# Side-chain replacements in a nanobody against a DUF6538 protein

The starting design was a 119-residue nanobody (VHH) modelled against a DUF6538 domain-containing protein from Sphingomonadaceae, possibly a single domain of it. Every structure and binding outcome described here was computed, and none was measured.

Target sequence: MLKMRLMTHVRRSSDGGFEVRIVVPPDLQSTVGKANLTKRLGRLSMLEANRRAAPVICHFQRVLEQARAGCDDVGPPAQTALPMSRGQT

Starting nanobody: QVKLEESGGGLVQAGRSLRLSCAASEHKGIFHYMGWFRQAPGKERESVAVIDLILEETSYADSVKGRFTISRDNAKKTLYLQMNSLKPEDTAVYYCAAESPFSDYFDSWGQGTQVTVSS

Backbone model:
């Protein structure tokens, strides 16, 4: 079958583009500090979205692997300093 | 524990170039973004250039587009900012910053390096 489908973890976003979204396993959510890992891919064709998603999915899987390895020792630091006069975003 | 150290700042004449470097030492984790920010006296800190380390995509403030280029050397974990055609308005303290995948903001900062552009 040659029908084009979105890769696992790739979703349409409400802005008409695509995004990668991976649910953080419940046992890692305190370590990661989020329920989901999400990254927008932009307004692209389905083919281009799947292509751009691959490195993002791989990266998010590495983040989860790193979180699992540190689960017993270290949680992520609490959110650090607020957007201060030192110029957050 | 992350340590970001900027270098390459200084005094230069308008129209000349500088290259800033930022070394990330003692870091074993993963960054999502890295970037350069600047703050002039009496002004708020502003974003200058940001690189998405996953997709290898860059963005720039309008005031520096076409003059500044952000890049990195993965082998040395060094971030660069090539600043060409410098103007007096570029005078500021320049900061290197990084964002971990666990935050939605730049959570690691260097101490800053002064860039002064004379007329």
């Amino acid at each position: 079958m040659l029908k084009m489908r979105l890769m696992t973890h790739v979703r349409r976003s409400s802005d008409g583009g695509f995004e990668v979204r991976i649910v953080v396993p419940p046992d890692l959510q305190s370590t990661v500090g989020k329920a989901n890992l999400t990254k927008r891919l932009g307004r692209l064709s389905m083919l281009e979205a799947n292509r751009r998603a691959a490195p993002v999915i791989c990266h998010f899987q590495r983040v989860l692997e790193q979180a699992r390895a540190g689960c017993d020792d270290v949680g992520p630091p609490a959110q650090t300093a607020l957007p201060m006069s030192r110029g957050q975003t | 524990q992350v340590k970001l150290e900027e270098s390459g700042g200084g005094l230069v004449q308008a129209g000349r170039s500088l290259r800033l470097s930022c070394a990330a030492s003692e870091h074993k984790g993963i960054f999502h973004y890295m970037g350069w920010f600047r703050q002039a006296p009496g002004k708020e800190r502003e974003s200058v250039a940001v690189i998405d380390l996953i997709l290898e995509e860059t963005s720039y403030a309008d005031s520096v587009k076409g003059r500044f280029t952000i890049s990195r050397d993965n082998a040395k974990k060094t971030l660069y900012l090539q600043m060409n055609s410098l103007k007096p308005e570029d005078t500021a303290v320049y900061y290197c910053a990084a964002e971990s995948p666990f935050s939605d903001y730049f959570d690691s900062w260097g101490q800053g390096t002064q860039v002064t552009v004379s007329s």

Residues are numbered sequentially along each chain, without an antibody numbering scheme. All three binding loops reached the target. In CDR1, I30 lay against the target's helical residues H59, R62, V63 and Q66, and Y33 hydrogen-bonded to its strand residue K39. In CDR2, D52 and E57 formed salt bridges with target K39 and R52, respectively, while I54 and L55 covered target K39 and V56. In CDR3, P101 and F102 met target V63, and D104 paired with target K34.

Each step modified the reference, the best design up to that point, and was compared with it.

## Step 1: I30S and P101V

With I30S in CDR1 and P101V in CDR3, predicted affinity was higher. S30 gave up the isoleucine's helical contacts and hydrogen-bonded to the backbone of target D73. V101 extended the proline's contact with target V63 to L37 and F60, a nonpolar patch suited to valine. Nanobody G29 and H32 also gained hydrogen bonds, to target H59 and K39 respectively. Neither replacement could be credited alone, and both entered the reference.

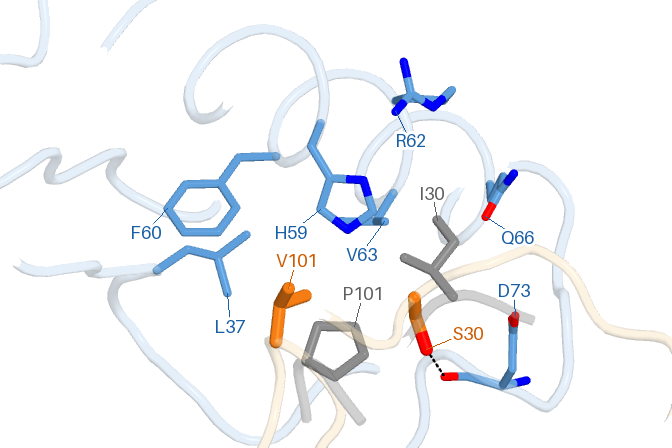
I30S and P101V near target L37, H59, F60, V63 and D73, with old side chains gray, new ones orange and target residues blue. These views use one predicted model apiece and draw its polar contacts as dashes; the text follows the consensus of the predictions, so the two can differ.

## Step 2: D52E

D52E in CDR2 sent computed binding sharply down. The aspartate had formed a salt bridge with target K39, whereas the variant could not be placed reliably. Glutamate keeps the charge, so its extra length was the likely difficulty. D52 was retained.

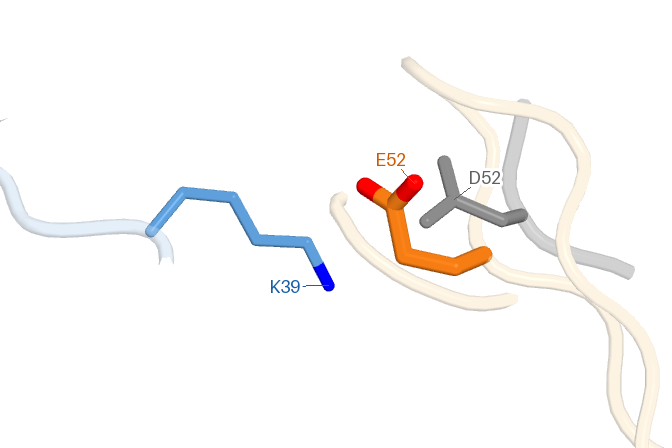
D52E beside target K39.

## Step 3: Y33S

Predicted affinity was lower with Y33S in CDR1. The tyrosine had hydrogen-bonded to target K39 and rested against R86, and the variant's position was uncertain. Serine also has a hydroxyl but probably lacked the reach and surface to fill this role. Y33 stayed.

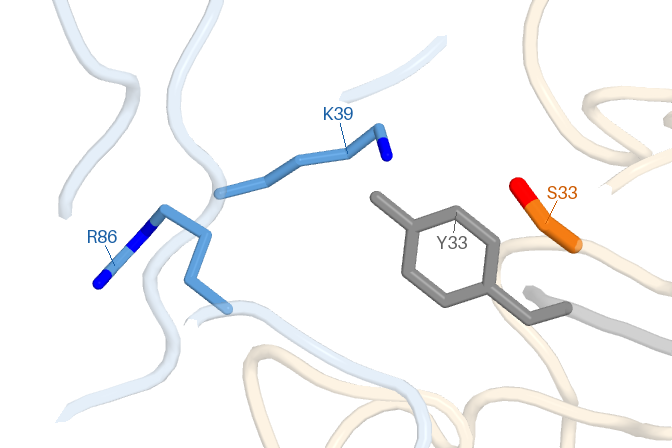
Y33S with target K39 and R86.

## Step 4: F31S

F31S in CDR1 left computed binding about level. The phenylalanine had only grazed target H59, and the serine reached that residue through a backbone hydrogen bond. Nearby, nanobody S30 gained contact with target V63, while I54 lost contact with target K39. The ring appeared to contribute little, and the reference was unchanged.

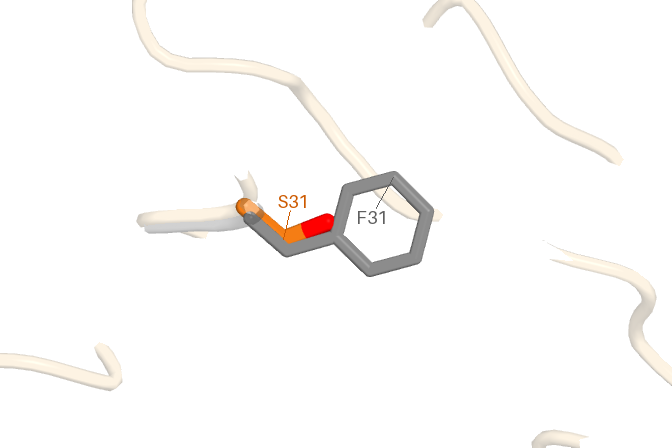
F31S, with no target residue close enough to be drawn.

## Step 5: L55V and V101I

Combining L55V in CDR2 with V101I in CDR3 gave much lower predicted affinity. L55 had touched target K39, R52 and V56, and V101 had occupied the patch at target L37, F60 and V63. No dependable pose emerged. Shortening one side chain or enlarging the other may have spoiled a close fit, and neither change was kept.

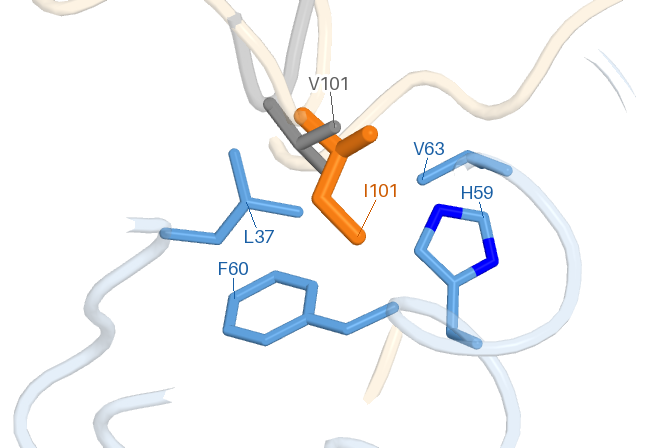
V101I near target L37, H59, F60 and V63, with the variant laid onto the reference pose.

## Step 6: S103Y

Computed binding fell steeply with S103Y in CDR3. The serine had sat against P77 in a target loop, and the variant had no well-defined placement. A large ring may not have fitted so near that loop. S103 remained.

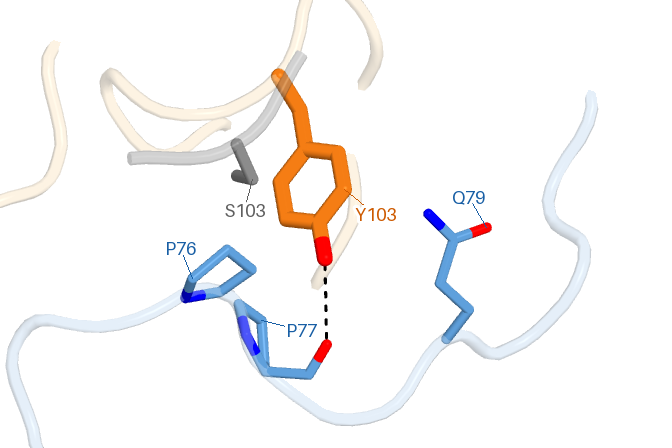
S103Y beside target P76, P77 and Q79.

## Step 7: H27F and Y33F

The CDR1 pair H27F and Y33F made predicted affinity much lower, with no reliable model of the complex. H27 had made only marginal contact with target D73, whereas Y33 had engaged target K39 and R86. Losing the hydroxyl that could bond to K39 was a plausible cause, although H27F could not be excluded. Both were discarded.

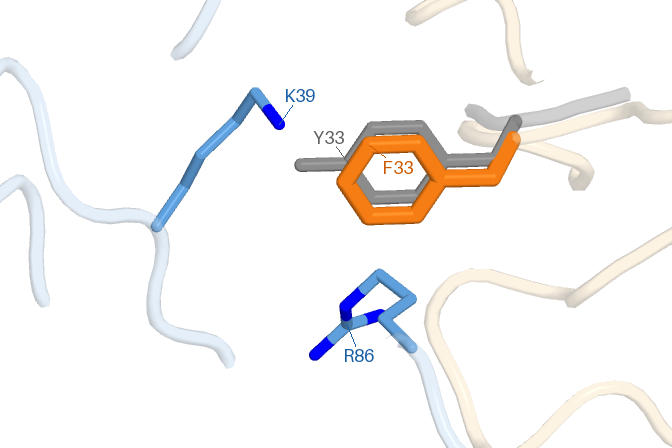
Y33F with target K39 and R86.

## Step 8: V101R and S103R

When V101R and S103R were introduced into CDR3, computed binding went far down and the pose became uncertain. Long, charged side chains had replaced a valine on the target's nonpolar L37, F60 and V63 patch and a serine against its P77. Either could have been poorly accommodated, and the reference stood.

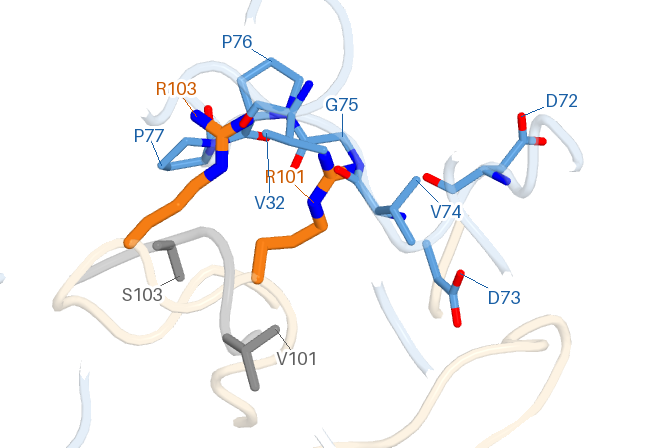
V101R and S103R near target V32 and loop residues D72 to P77, with the variant laid onto the reference pose.

## Step 9: S103P

S103P in CDR3 also gave much lower predicted affinity, and no credible pose replaced the one holding serine against target P77. Proline is compact but restricts the backbone and lacks an amide hydrogen. Together with the tyrosine result, this suggested a need for both small size and backbone freedom. Serine was kept.

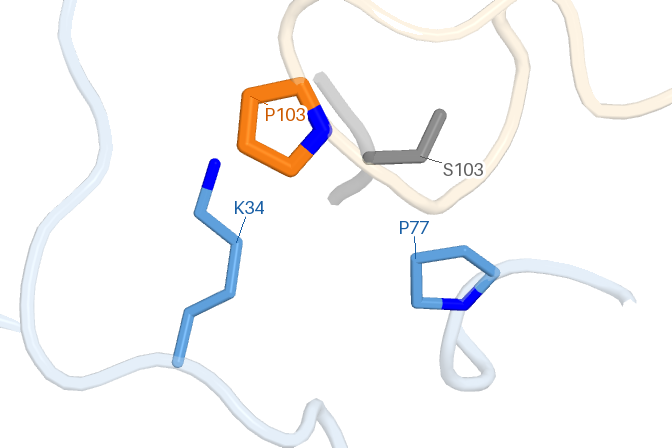
S103P near target K34 and P77, with the variant laid onto the reference pose.

## Step 10: K28T and F102L

K28T in CDR1 together with F102L in CDR3 brought computed binding down heavily. K28 had lain against the target's acidic D73, and F102 against its V32, L37, V63 and V74. The variant could not be positioned with confidence. Loss of either the positive charge or the broad ring might have been responsible, and neither replacement was adopted.

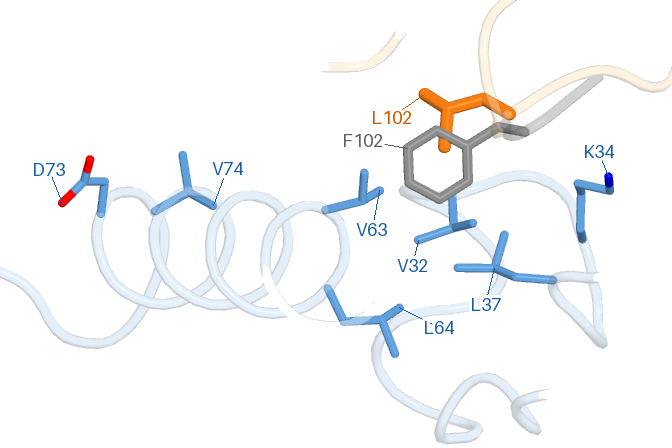
F102L among target V32, L37, V63 and V74.

## Step 11: Y33H and D104E

Predicted affinity was lower for Y33H in CDR1 combined with D104E in CDR3. E104 preserved the salt bridge to target K34, but H33 only brushed target K39, without the tyrosine's hydrogen bond or R86 contact. The pose shifted, and the hydrogen bonds from nanobody G29 and H32 disappeared. The shorter ring may have contributed, though its effect was not isolated. The pair was dropped.

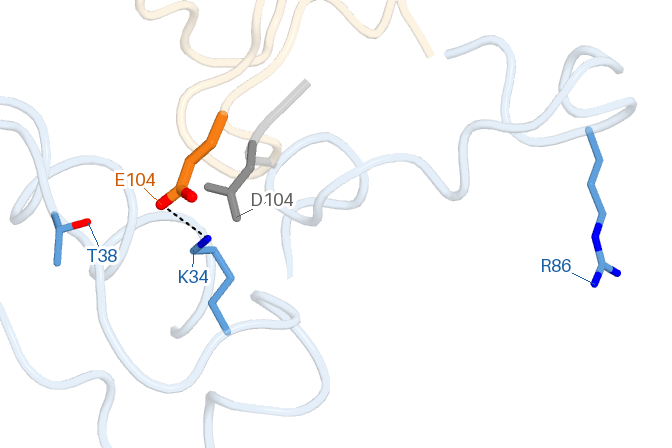
D104E with target K34, T38 and R86.

## Step 12: G29L

With G29L in CDR1, computed binding went up. Glycine had offered only a backbone hydrogen bond to target H59. Leucine kept it, added another to target D73, and covered H59, R62, V63 and Q66, the surface originally occupied by nanobody I30. Nanobody K28 also formed a salt bridge with D73, and S30 bonded to it more extensively. Leucine probably filled vacant surface while settling the loop against D73, and it joined the reference.

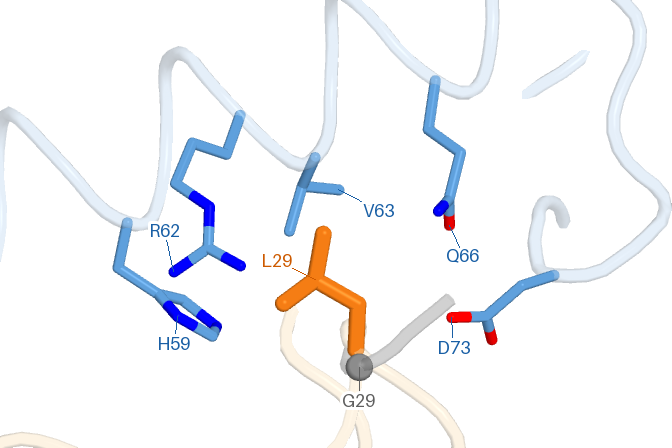
G29L with target H59, R62, V63, Q66 and D73.

## Step 13: L29F and Y33V

L29F and Y33V, both in CDR1, left predicted affinity far lower. F29 kept the backbone bond to target H59 and contact with R62 and Q66, but lost V63 and the bond to D73. V33 scarcely reached target K39 and no longer met R86. Nanobody S30 and V101 each lost hydrogen bonding too. Either an ill-fitting ring or the missing tyrosine could explain the decline, and the reference was retained.

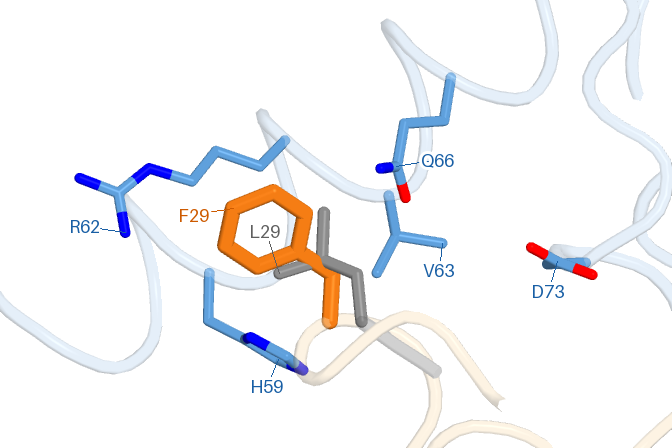
L29F with target H59, R62, V63, Q66 and D73.

## Step 14: D107I

Computed binding was essentially unchanged by D107I in CDR3. The aspartate had touched target P77, and the isoleucine touched A81 instead. Framework residue R45 gained contact with target L82, while nanobody Y33, V101 and F106 each lost an interaction. The charge appeared dispensable, but the replacement was not carried forward.

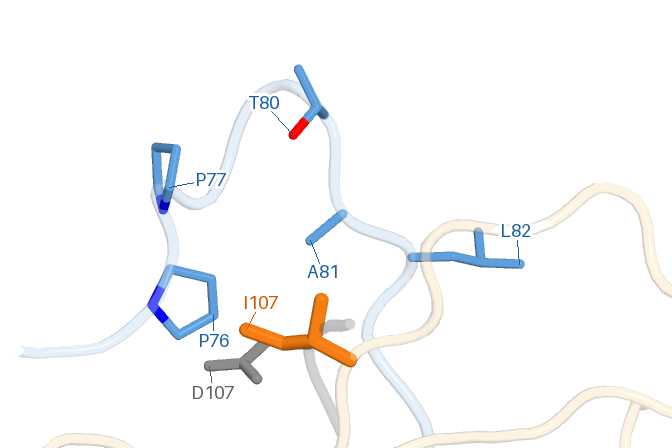
D107I near target P77, A81 and L82.

## Step 15: E57R and F106N

E57R in CDR2 with F106N in CDR3 produced a large drop in predicted affinity and no trustworthy pose. E57 had paired with target R52, which an arginine would be expected to repel. F106 had formed a backbone-to-backbone hydrogen bond with target M84 and lain along S85 and R86, where asparagine offers less surface. The effects could not be separated, and both original residues stayed.

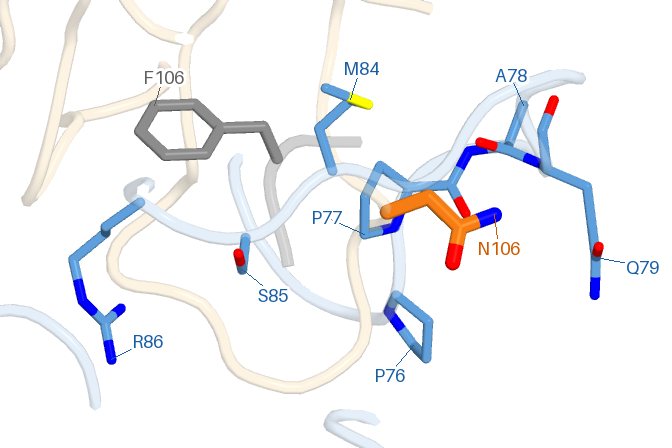
F106N near target P77, M84, S85 and R86, with the variant laid onto the reference pose.

## Step 16: F102L

On its own, F102L in CDR3 moved computed binding down. Phenylalanine had spanned target V32, L37, V63, V74 and G75, whereas leucine reached only V74. Nanobody S30 also lost its bonds to target D73, although V101 gained contact with target V63. Leucine seemed too small to bridge this nonpolar site, and F102 was retained.

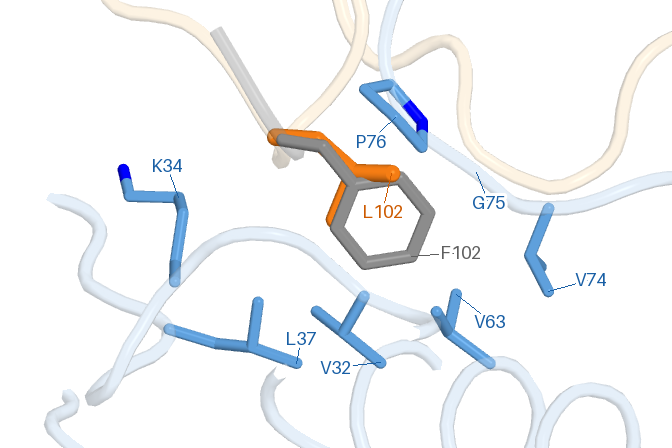
F102L among target V32, L37, V63, V74 and G75.

## Step 17: H32E

H32E in CDR1 gave higher predicted affinity. The histidine's hydrogen bond to target K39 became a salt bridge, adding a negative charge to a lysine already paired with nanobody D52. This attraction probably outweighed the contacts lost between nanobody I54 and target P55 and between nanobody V101 and target L37. The variant became the reference.

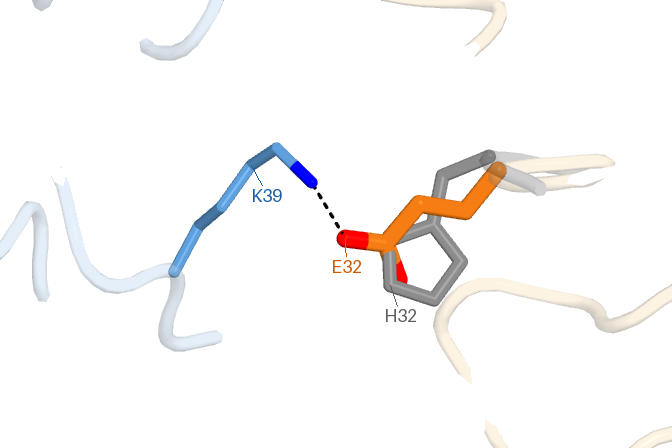
H32E beside target K39.

## Final design

The best design carried G29L, I30S, H32E and P101V. Its predicted affinity was much higher than that of the starting nanobody, and its interface was modelled with moderate confidence.

Final nanobody: QVKLEESGGGLVQAGRSLRLSCAASEHKLSFEYMGWFRQAPGKERESVAVIDLILEETSYADSVKGRFTISRDNAKKTLYLQMNSLKPEDTAVYYCAAESVFSDYFDSWGQGTQVTVSS

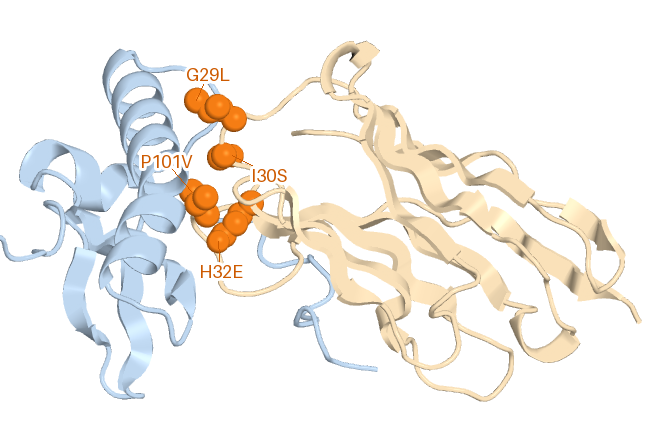
The final complex, with the target pale blue, the nanobody pale orange and side chains differing from the start as orange spheres.

## What the predictions favored

The predictions favored acidic partners for the target's basic residues. Nanobody E32 and D52 surrounded target K39, supported by the hydrogen bond from Y33, while E57, E99 and D104 paired with target R52, R86 and K34, respectively.

Nonpolar contacts appeared to depend on shape. The preferred nanobody had leucine at 29 over the target's helical surface around V63, beside a small polar S30 bonding to target D73. It had valine at 101 against target F60 and phenylalanine at 102 across target V32, L37, V63 and V74. Nanobody I54 and L55 covered target V56, and F106 and framework residues F37, R45 and W109 held the target loop from L82 to R86, although their individual contributions were not established.

Nanobody positions 31 and 107 tolerated the replacements tried. The predictions argued against lengthening D52, shrinking Y33 or F102, and putting a bulky or backbone-restricting residue at 103. Arginine at 57 or 101 was also disfavored, though only in combination with other replacements.